Interviewer: The target is a PepSY domain-containing protein from Bacillales.

Target sequence: MSPNLTLNVVLDIAQQYKNKYELSGDISGDLEGAIRFYSKFDKVNGAVWLVVVNIESNDFFAENEYTIVISDREASVKYIIDPNGHVHSPESKRK

Starting minibinder sequence: SVDFSKFDSLEEAIRAFFAEVRNMPEEDRVDFASEQIEELSENYDPSDPDVQDTVRRMVRKYVAKLLREKPDFEDQAEDIFDAVDEFFQ

The predicted pose of the binder on its target:
Amino acid sequence: MSPNLTLNVVLDIAQQYKNKYELSGDISGDLEGAIRFYSKFDKVNGAVWLVVVNIESNDFFAENEYTIVISDREASVKYIIDPNGHVHSPESKRK
Amino acid sequence: SVDFSKFDSLEEAIRAFFAEVRNMPEEDRVDFASEQIEELSENYDPSDPDVQDTVRRMVRKYVAKLLREKPDFEDQAEDIFDAVDEFFQ
């Protein structure tokens, strides 16, 4: 399956999300290592991009990153996976 | 095997599963996953929404980590998500 988005567009989407929600951490300048395309992930319809955001060297029991999950089709963040596996979403209504 | 008492034990069991799978030859992963799902079904009620939330959270976390480290894990990740969906259907 060929992606609809480019790495630079995916980076822009992820950076805008980080800025909007004031999330910490850095996306590595090695974009091909930090941003990966997959045809299927979790319950997302269609292909996704996983963007790894590094938080710090790990005083949190090896929990030093979170992942931004971006729909290739929708060109938008579906949710993030925090270092402990909890899902946060821009449209998530509070539960 | 892994102690599934309380949800802390469930989280550790899932962590231990992915630690094993990470280092396991690809051809052994399906049988190992099947054994762990059977053990999960013996100790946890799949109709309990807290069990489902915990399992899905931890699976999501560790599959994302494995896909980063092992790009060829994608087919097994699909199988794992499908097995989780089947377990909780």

The structures and binding effects discussed here are all predicted rather than measured. What happens with the binder substitutions R57N and K65N?

Designer: Both sit in helix 3, with unknown contacts because the starting design cannot be placed reliably on the target. By the model, the variant is about as likely to bind as before. Its placement is also uncertain, and the start remains the working design.

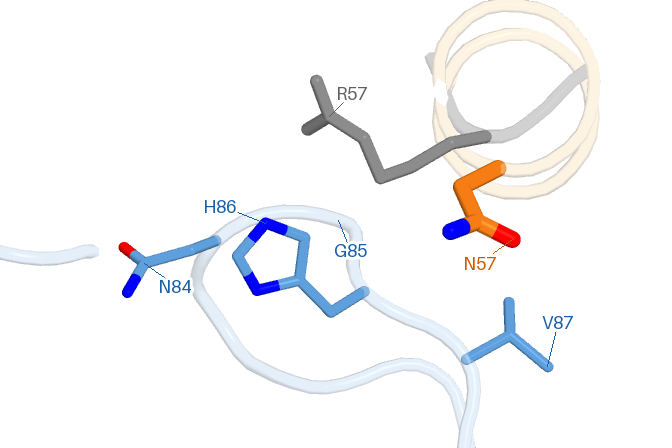
R57N near target N84, G85, H86 and V87, with the old side chain gray, the new one orange and target residues blue. The close-ups each come from a single predicted structure, whose polar contacts are dashed; only those that persist from model to model count as bonds in the text.

Interviewer: What about K61N with E74W?

Designer: These lie in helices 3 and 4, again without known partners. The variant is less likely to bind, by the model, and is dropped. No dependable structure emerges to explain why.

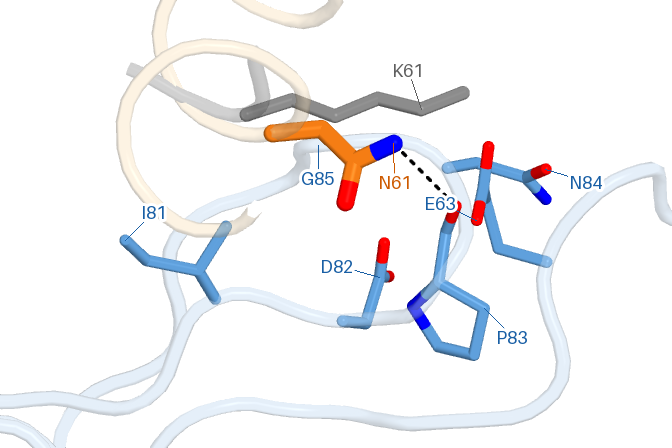
K61N with target E63, P83 and N84.

Interviewer: And R68D with P71N?

Designer: R68 is in helix 3 and P71 in helix 4, neither with assignable contacts. The model makes binding less likely. Placement stays unresolved, so the cause is unclear, and neither is kept.

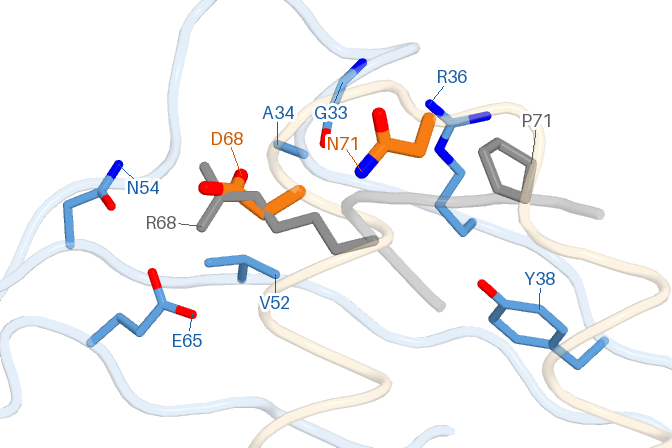
R68D and P71N with target R36, Y38, V52 and E65.

Interviewer: What do E26S and A77K do?

Designer: They change helices 2 and 4, where the old contacts are likewise unknown. The modelled interface improves, and this becomes the working design. The binder now has a defined position, with K77 resting against target Y38 and F41 and hydrogen bonding to the backbone of target K40. Lysine plausibly suits this spot because its hydrocarbon stem can lie along rings while its amine reaches a carbonyl. S26 makes no lasting contact, but may contribute too.

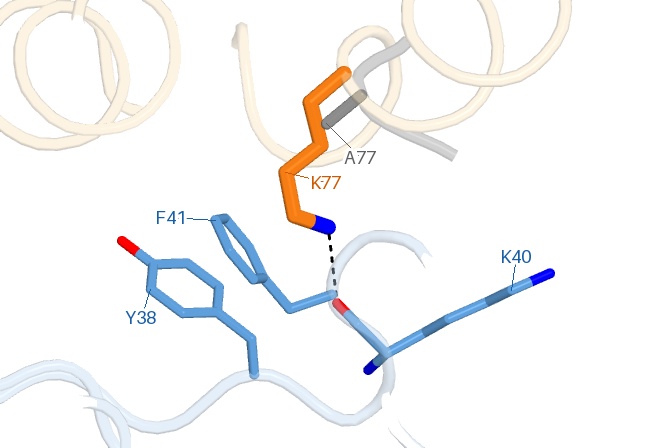
A77K with target Y38, K40 and F41.

Interviewer: How about V2I and I37L?

Designer: Neither V2, in a loop, nor I37, in helix 2, touches the target consistently. The variant is more likely to bind, by the model, and both substitutions carry forward. The new residues also lack steady contacts, while binder R60 loses its packing against target I81 and binder K61 its hydrogen bond to the target P83 backbone. The contacts don't explain the gain.

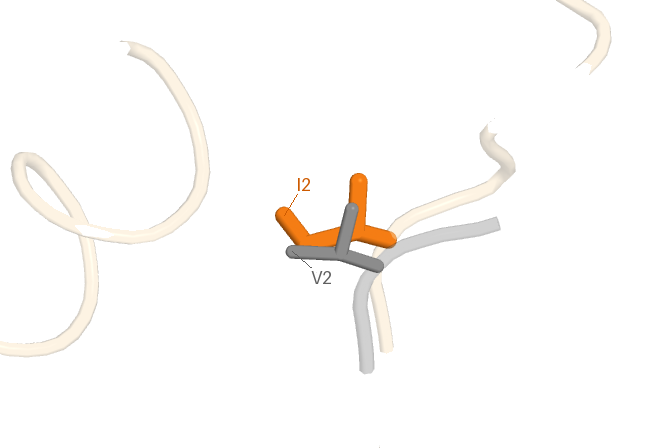
V2I, with no target residue close enough to draw.

Interviewer: What comes of R57H with K65I?

Designer: R57 lies along target N84, G85 and H86, hydrogen bonding to the N84 backbone. K65 bonds to target N64 and the backbones of F60 and A62, and touches target F60 and E65. The modelled interface deteriorates sharply, and the working design stands. The variant has no reliable placement. Isoleucine cannot donate lysine's side-chain hydrogen bonds and histidine lacks arginine's reach, so either could be responsible.

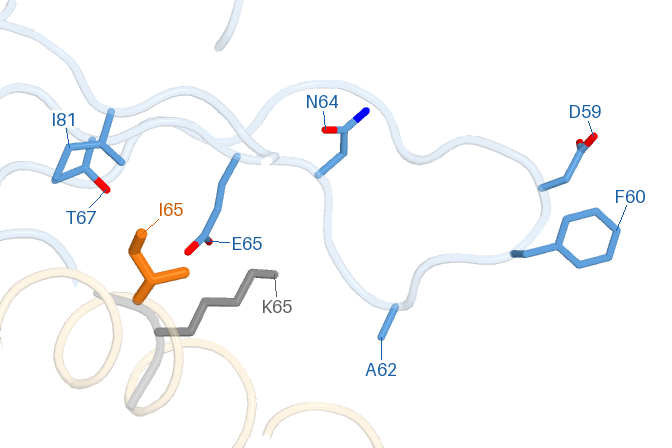
K65I with target F60, A62, N64 and E65.

Interviewer: And E74Y alone?

Designer: E74 rests against target Y38. With tyrosine there, binding is far less likely, by the model, so glutamate stays. The binder's position becomes uncertain, perhaps because the ring is too bulky or the lost charge matters.

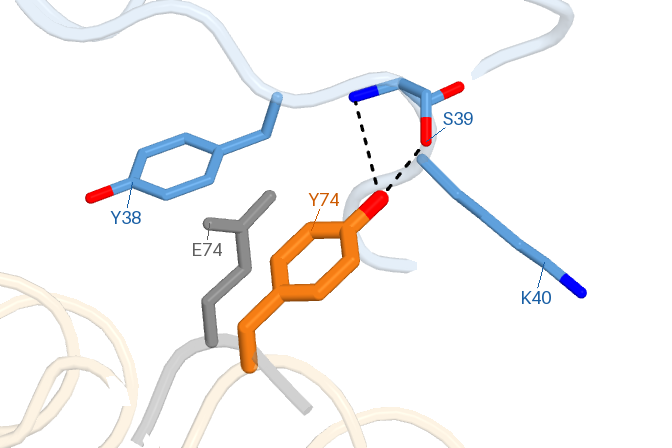
E74Y with target Y38, S39 and K40.

Interviewer: What about L67M and R68W?

Designer: In helix 3, L67 touches target Y38 and F41, while R68 meets target V52 and forms a salt bridge with target E65. The modelled interface deteriorates greatly, and the pair is discarded. No new contacts can be trusted. Tryptophan cannot make that salt bridge, a plausible cost, though methionine may also fit poorly.

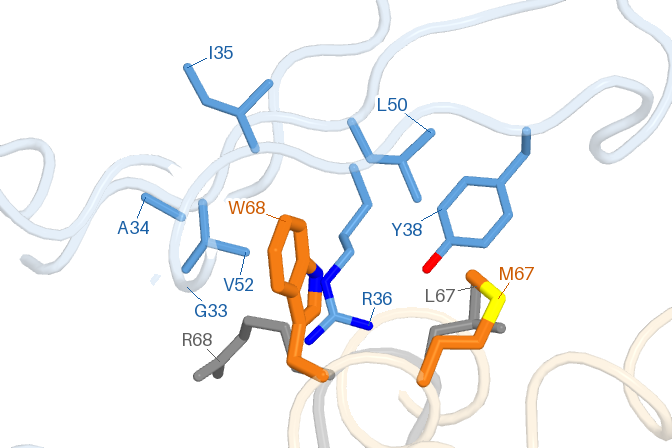
R68W and L67M with target R36, Y38, L50 and V52.

Interviewer: How do E74Q and K77R fare?

Designer: E74 contacts target Y38, and K77 touches target F41 and bonds to the K40 backbone. By the model, this variant is much less likely to bind, and it is set aside. It has no settled placement, which suggests that charge or exact geometry matters at one or both positions.

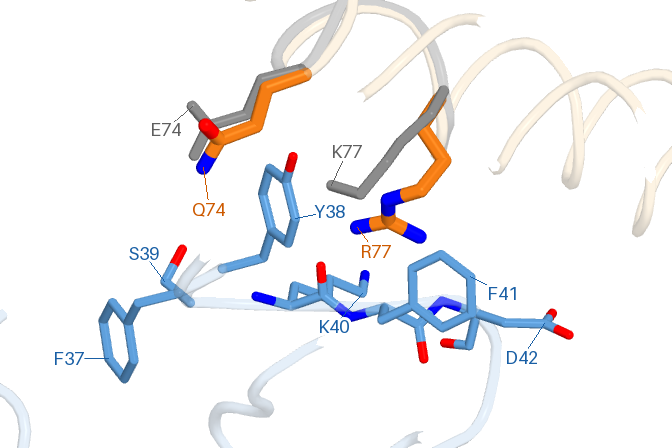
K77R and E74Q laid onto the earlier design's pose, with target Y38, K40 and F41.

Interviewer: And R22H with F81S?

Designer: R22, in helix 1, leans on target F60, and F81, in helix 4, on target F41 and D42. The modelled interface deteriorates severely, so neither is adopted. The complex is too uncertain to read, but both replacements are shorter and may give up packing against the target's rings.

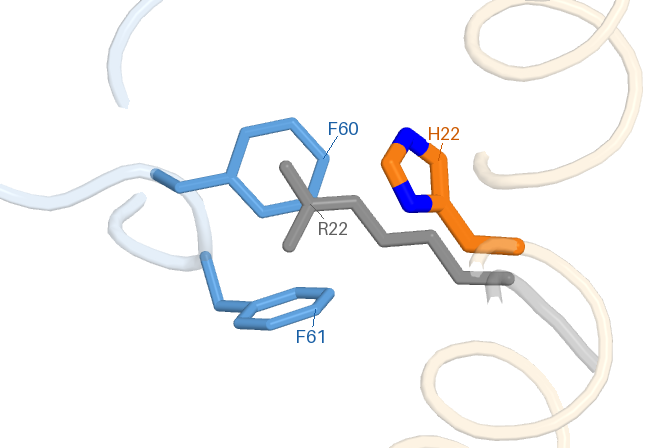
R22H with target F60 and F61.

Interviewer: What does A64V do?

Designer: A64, in helix 3, only grazes target T67. The modelled interface improves greatly, making this the working design. Valine reaches target F41, although binder R57 stops packing against target N84. This substitution comes alone and so earns the credit, probably because its two extra carbons fill a hydrophobic gap.

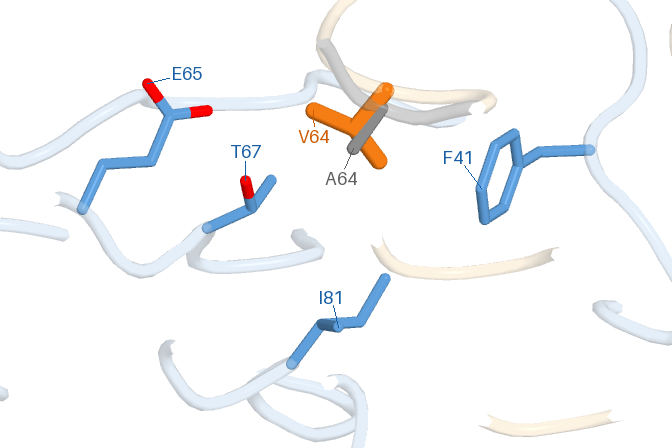
A64V with target F41, E65, T67 and I81.

Interviewer: What about K61G and K77S?

Designer: K61 forms a salt bridge with target E63 and touches target N84, while K77 engages target K40 and F41. Binding becomes far less likely, by the model, and both lysines stay. G61 merely brushes target G85, and S77 has no steady partner.

Elsewhere, binder R60 gains a salt bridge to target D42, binder L67 and E74 gain hydrogen bonds to target Y38 and S39, and binder D85 escapes the like charge of target D42. However, binder K65 loses its bond to target N64, and binder E69 leaves target F60. The gains apparently cannot offset the losses, and glycine may also weaken the helix.

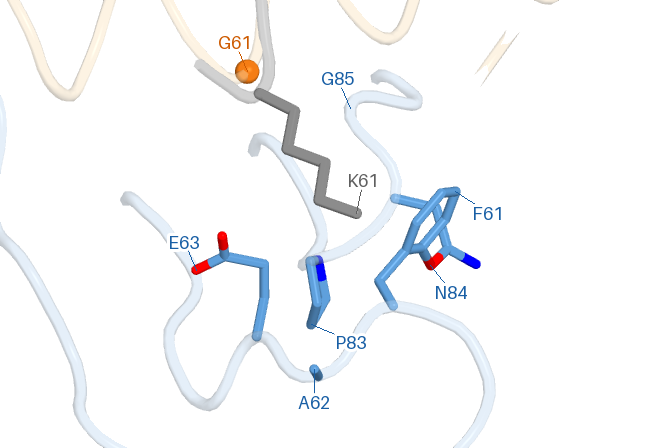
K61G with target E63, N84 and G85.

Interviewer: And R22L with R60P?

Designer: R22 touches target F60, while R60, in helix 3, bonds to the target G85 backbone and contacts target V87. The modelled interface deteriorates steeply, leaving the working design unchanged. L22 still meets target F60, but the binder shifts, putting P60 against target R36. Binder R15 gains a salt bridge to target E63, while binder R57 and K61 lose contacts around target N84 and G85. Proline distorting the helix is a likely cause, though it is not isolated.

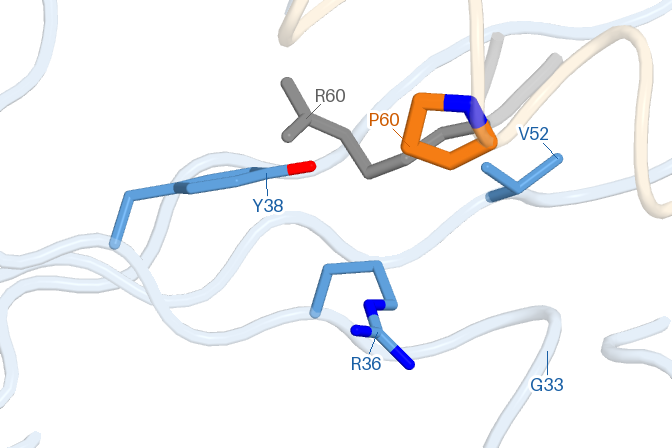
R60P, with the old binder laid onto the new pose, beside target R36, Y38 and V52.

Interviewer: What happens with R22E and V64I?

Designer: R22 sits against target F60, and V64 against target F41. The model finds this variant far less likely to bind, and it is dropped. E22 has no stable contact, I64 meets target T67 and I81 instead, and binder R15 and Y62 lose their packing at target F60 and F61. Isoleucine may be too large, or glutamate may unsettle the hold on that loop.

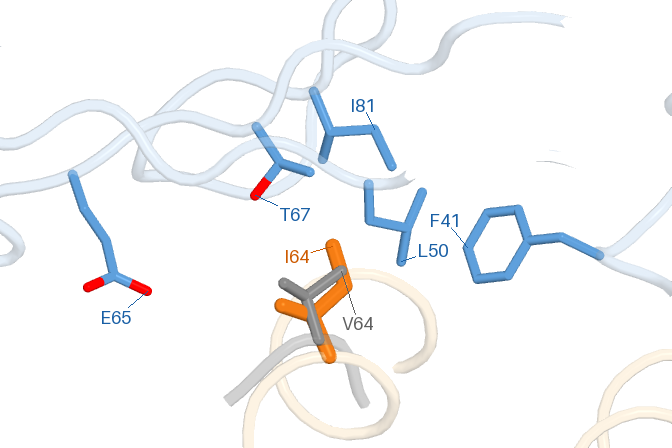
V64I with target F41, T67 and I81.

Interviewer: How about L67V alone?

Designer: L67 lies against target Y38. A large deterioration of the modelled interface follows, so leucine is retained. Valine touches target R36 instead. It is probably too short to hold the tyrosine ring, and its branching is less favorable in a helix.

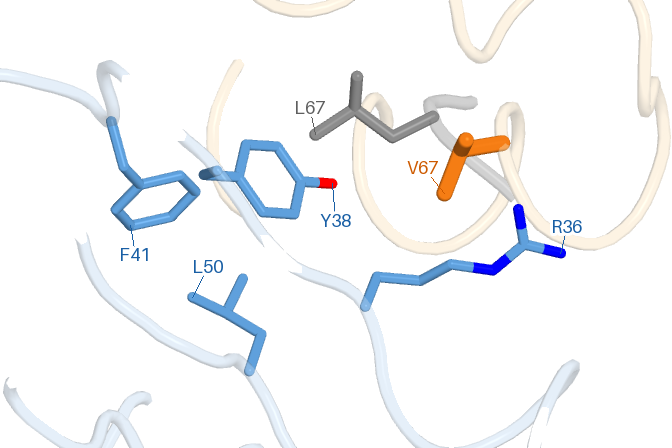
L67V with target R36, Y38, F41 and L50.

Interviewer: And E69R with F81L?

Designer: E69, in helix 3, contacts target F60, and F81 covers target F41 and D42. By the model, the variant is much less likely to bind, and it is not kept. R69 still touches target F60, and binder R57 regains packing with target N84, but L81 reaches only target D42. Losing the ring-to-ring contact may be the cost, though the charge reversal could matter too.

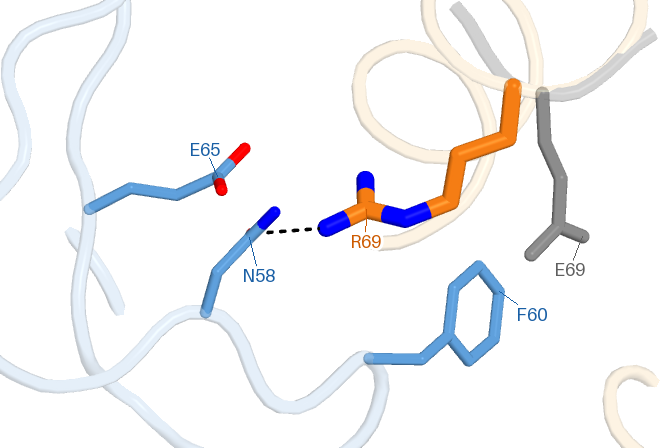
E69R with target N58, F60 and E65.

Interviewer: What do E69K and E78S do?

Designer: E69 touches target F60. E78, in helix 4, lies against target K40 and F41 and bonds to the target D42 backbone. The modelled interface deteriorates heavily, and both glutamates stay. No trustworthy placement remains. Serine may be too short for those contacts, and a positive charge at binder position 69 is again a suspect.

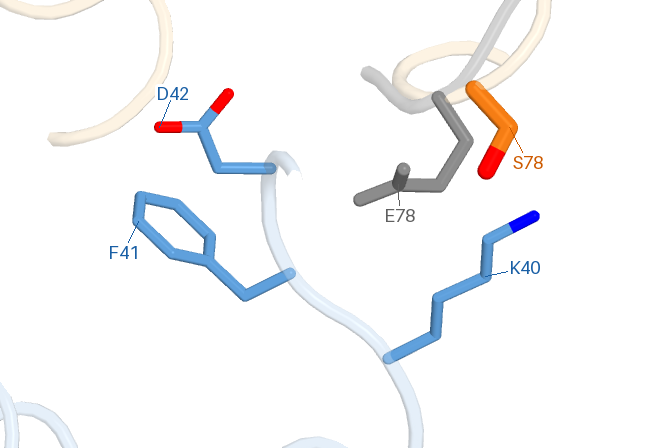
E78S with target K40, F41 and D42.

Interviewer: What about I2V with R22K?

Designer: I2 has no regular partner, and R22 rests on target F60. The variant is less likely to bind, by the model, so the working design holds. Neither new residue keeps a target contact, although binder K65 gains a salt bridge with target E65. Arginine's flat end may suit the phenyl ring in a way that charge alone cannot replace.

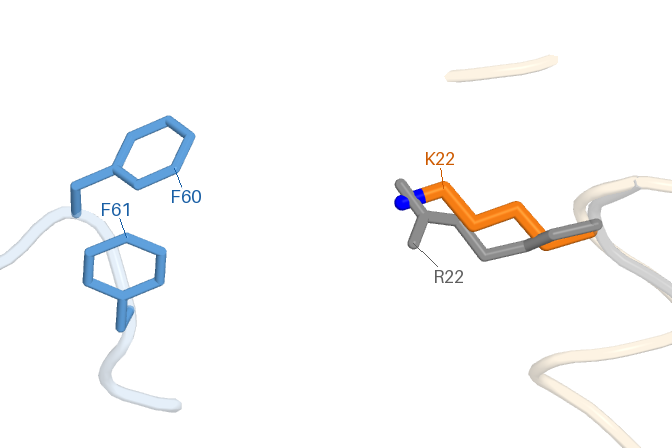
R22K with target F60 and F61.

Interviewer: Which design is best overall?

Designer: The one carrying V2I, E26S, I37L, A64V and A77K. By the model, it is far more likely to bind than the start, and its interface is predicted with confidence.

Final sequence: SIDFSKFDSLEEAIRAFFAEVRNMPSEDRVDFASEQLEELSENYDPSDPDVQDTVRRMVRKYVVKLLREKPDFEDQKEDIFDAVDEFFQ

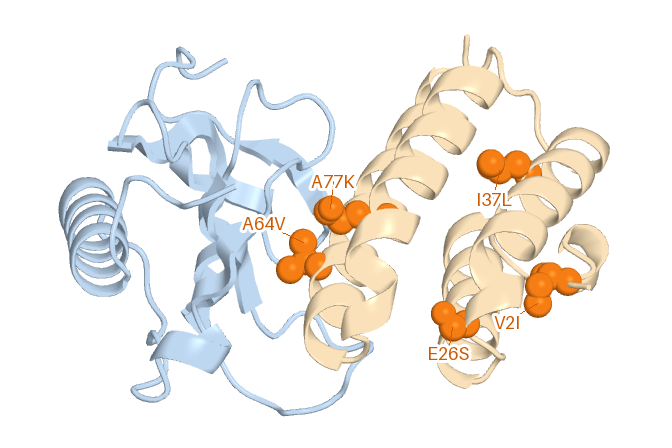
The final complex, with the target pale blue, the binder pale orange and side chains that differ from the start as orange spheres.

Interviewer: What does this target want from a binder?

Designer: The predictions favor close packing around target Y38 and F41 from helices 3 and 4. Single substitutions give the clearest evidence: valine over alanine at binder position 64, leucine over valine at 67, and glutamate over tyrosine at 74. Paired substitutions suggest keeping the binder's aromatic F81 and its long, polar K77 and E78, which both pack and bond to the target backbone.

Around target F60 and F61, the favored design offers the broad side chains of R15, R22 and Y62, alongside E69 and the hydrogen bond donor K65. Binder K61 and R68 supply positive charges for target E63 and E65, while binder R57 and R60 reach the backbone at target N84 and G85.

The predictions argue against shortening these contact residues, putting glycine or proline in helix 3, adding bulky rings at binder positions 68 or 74, and reversing charges at 22, 68 or 69, though most of those warnings rest on paired substitutions.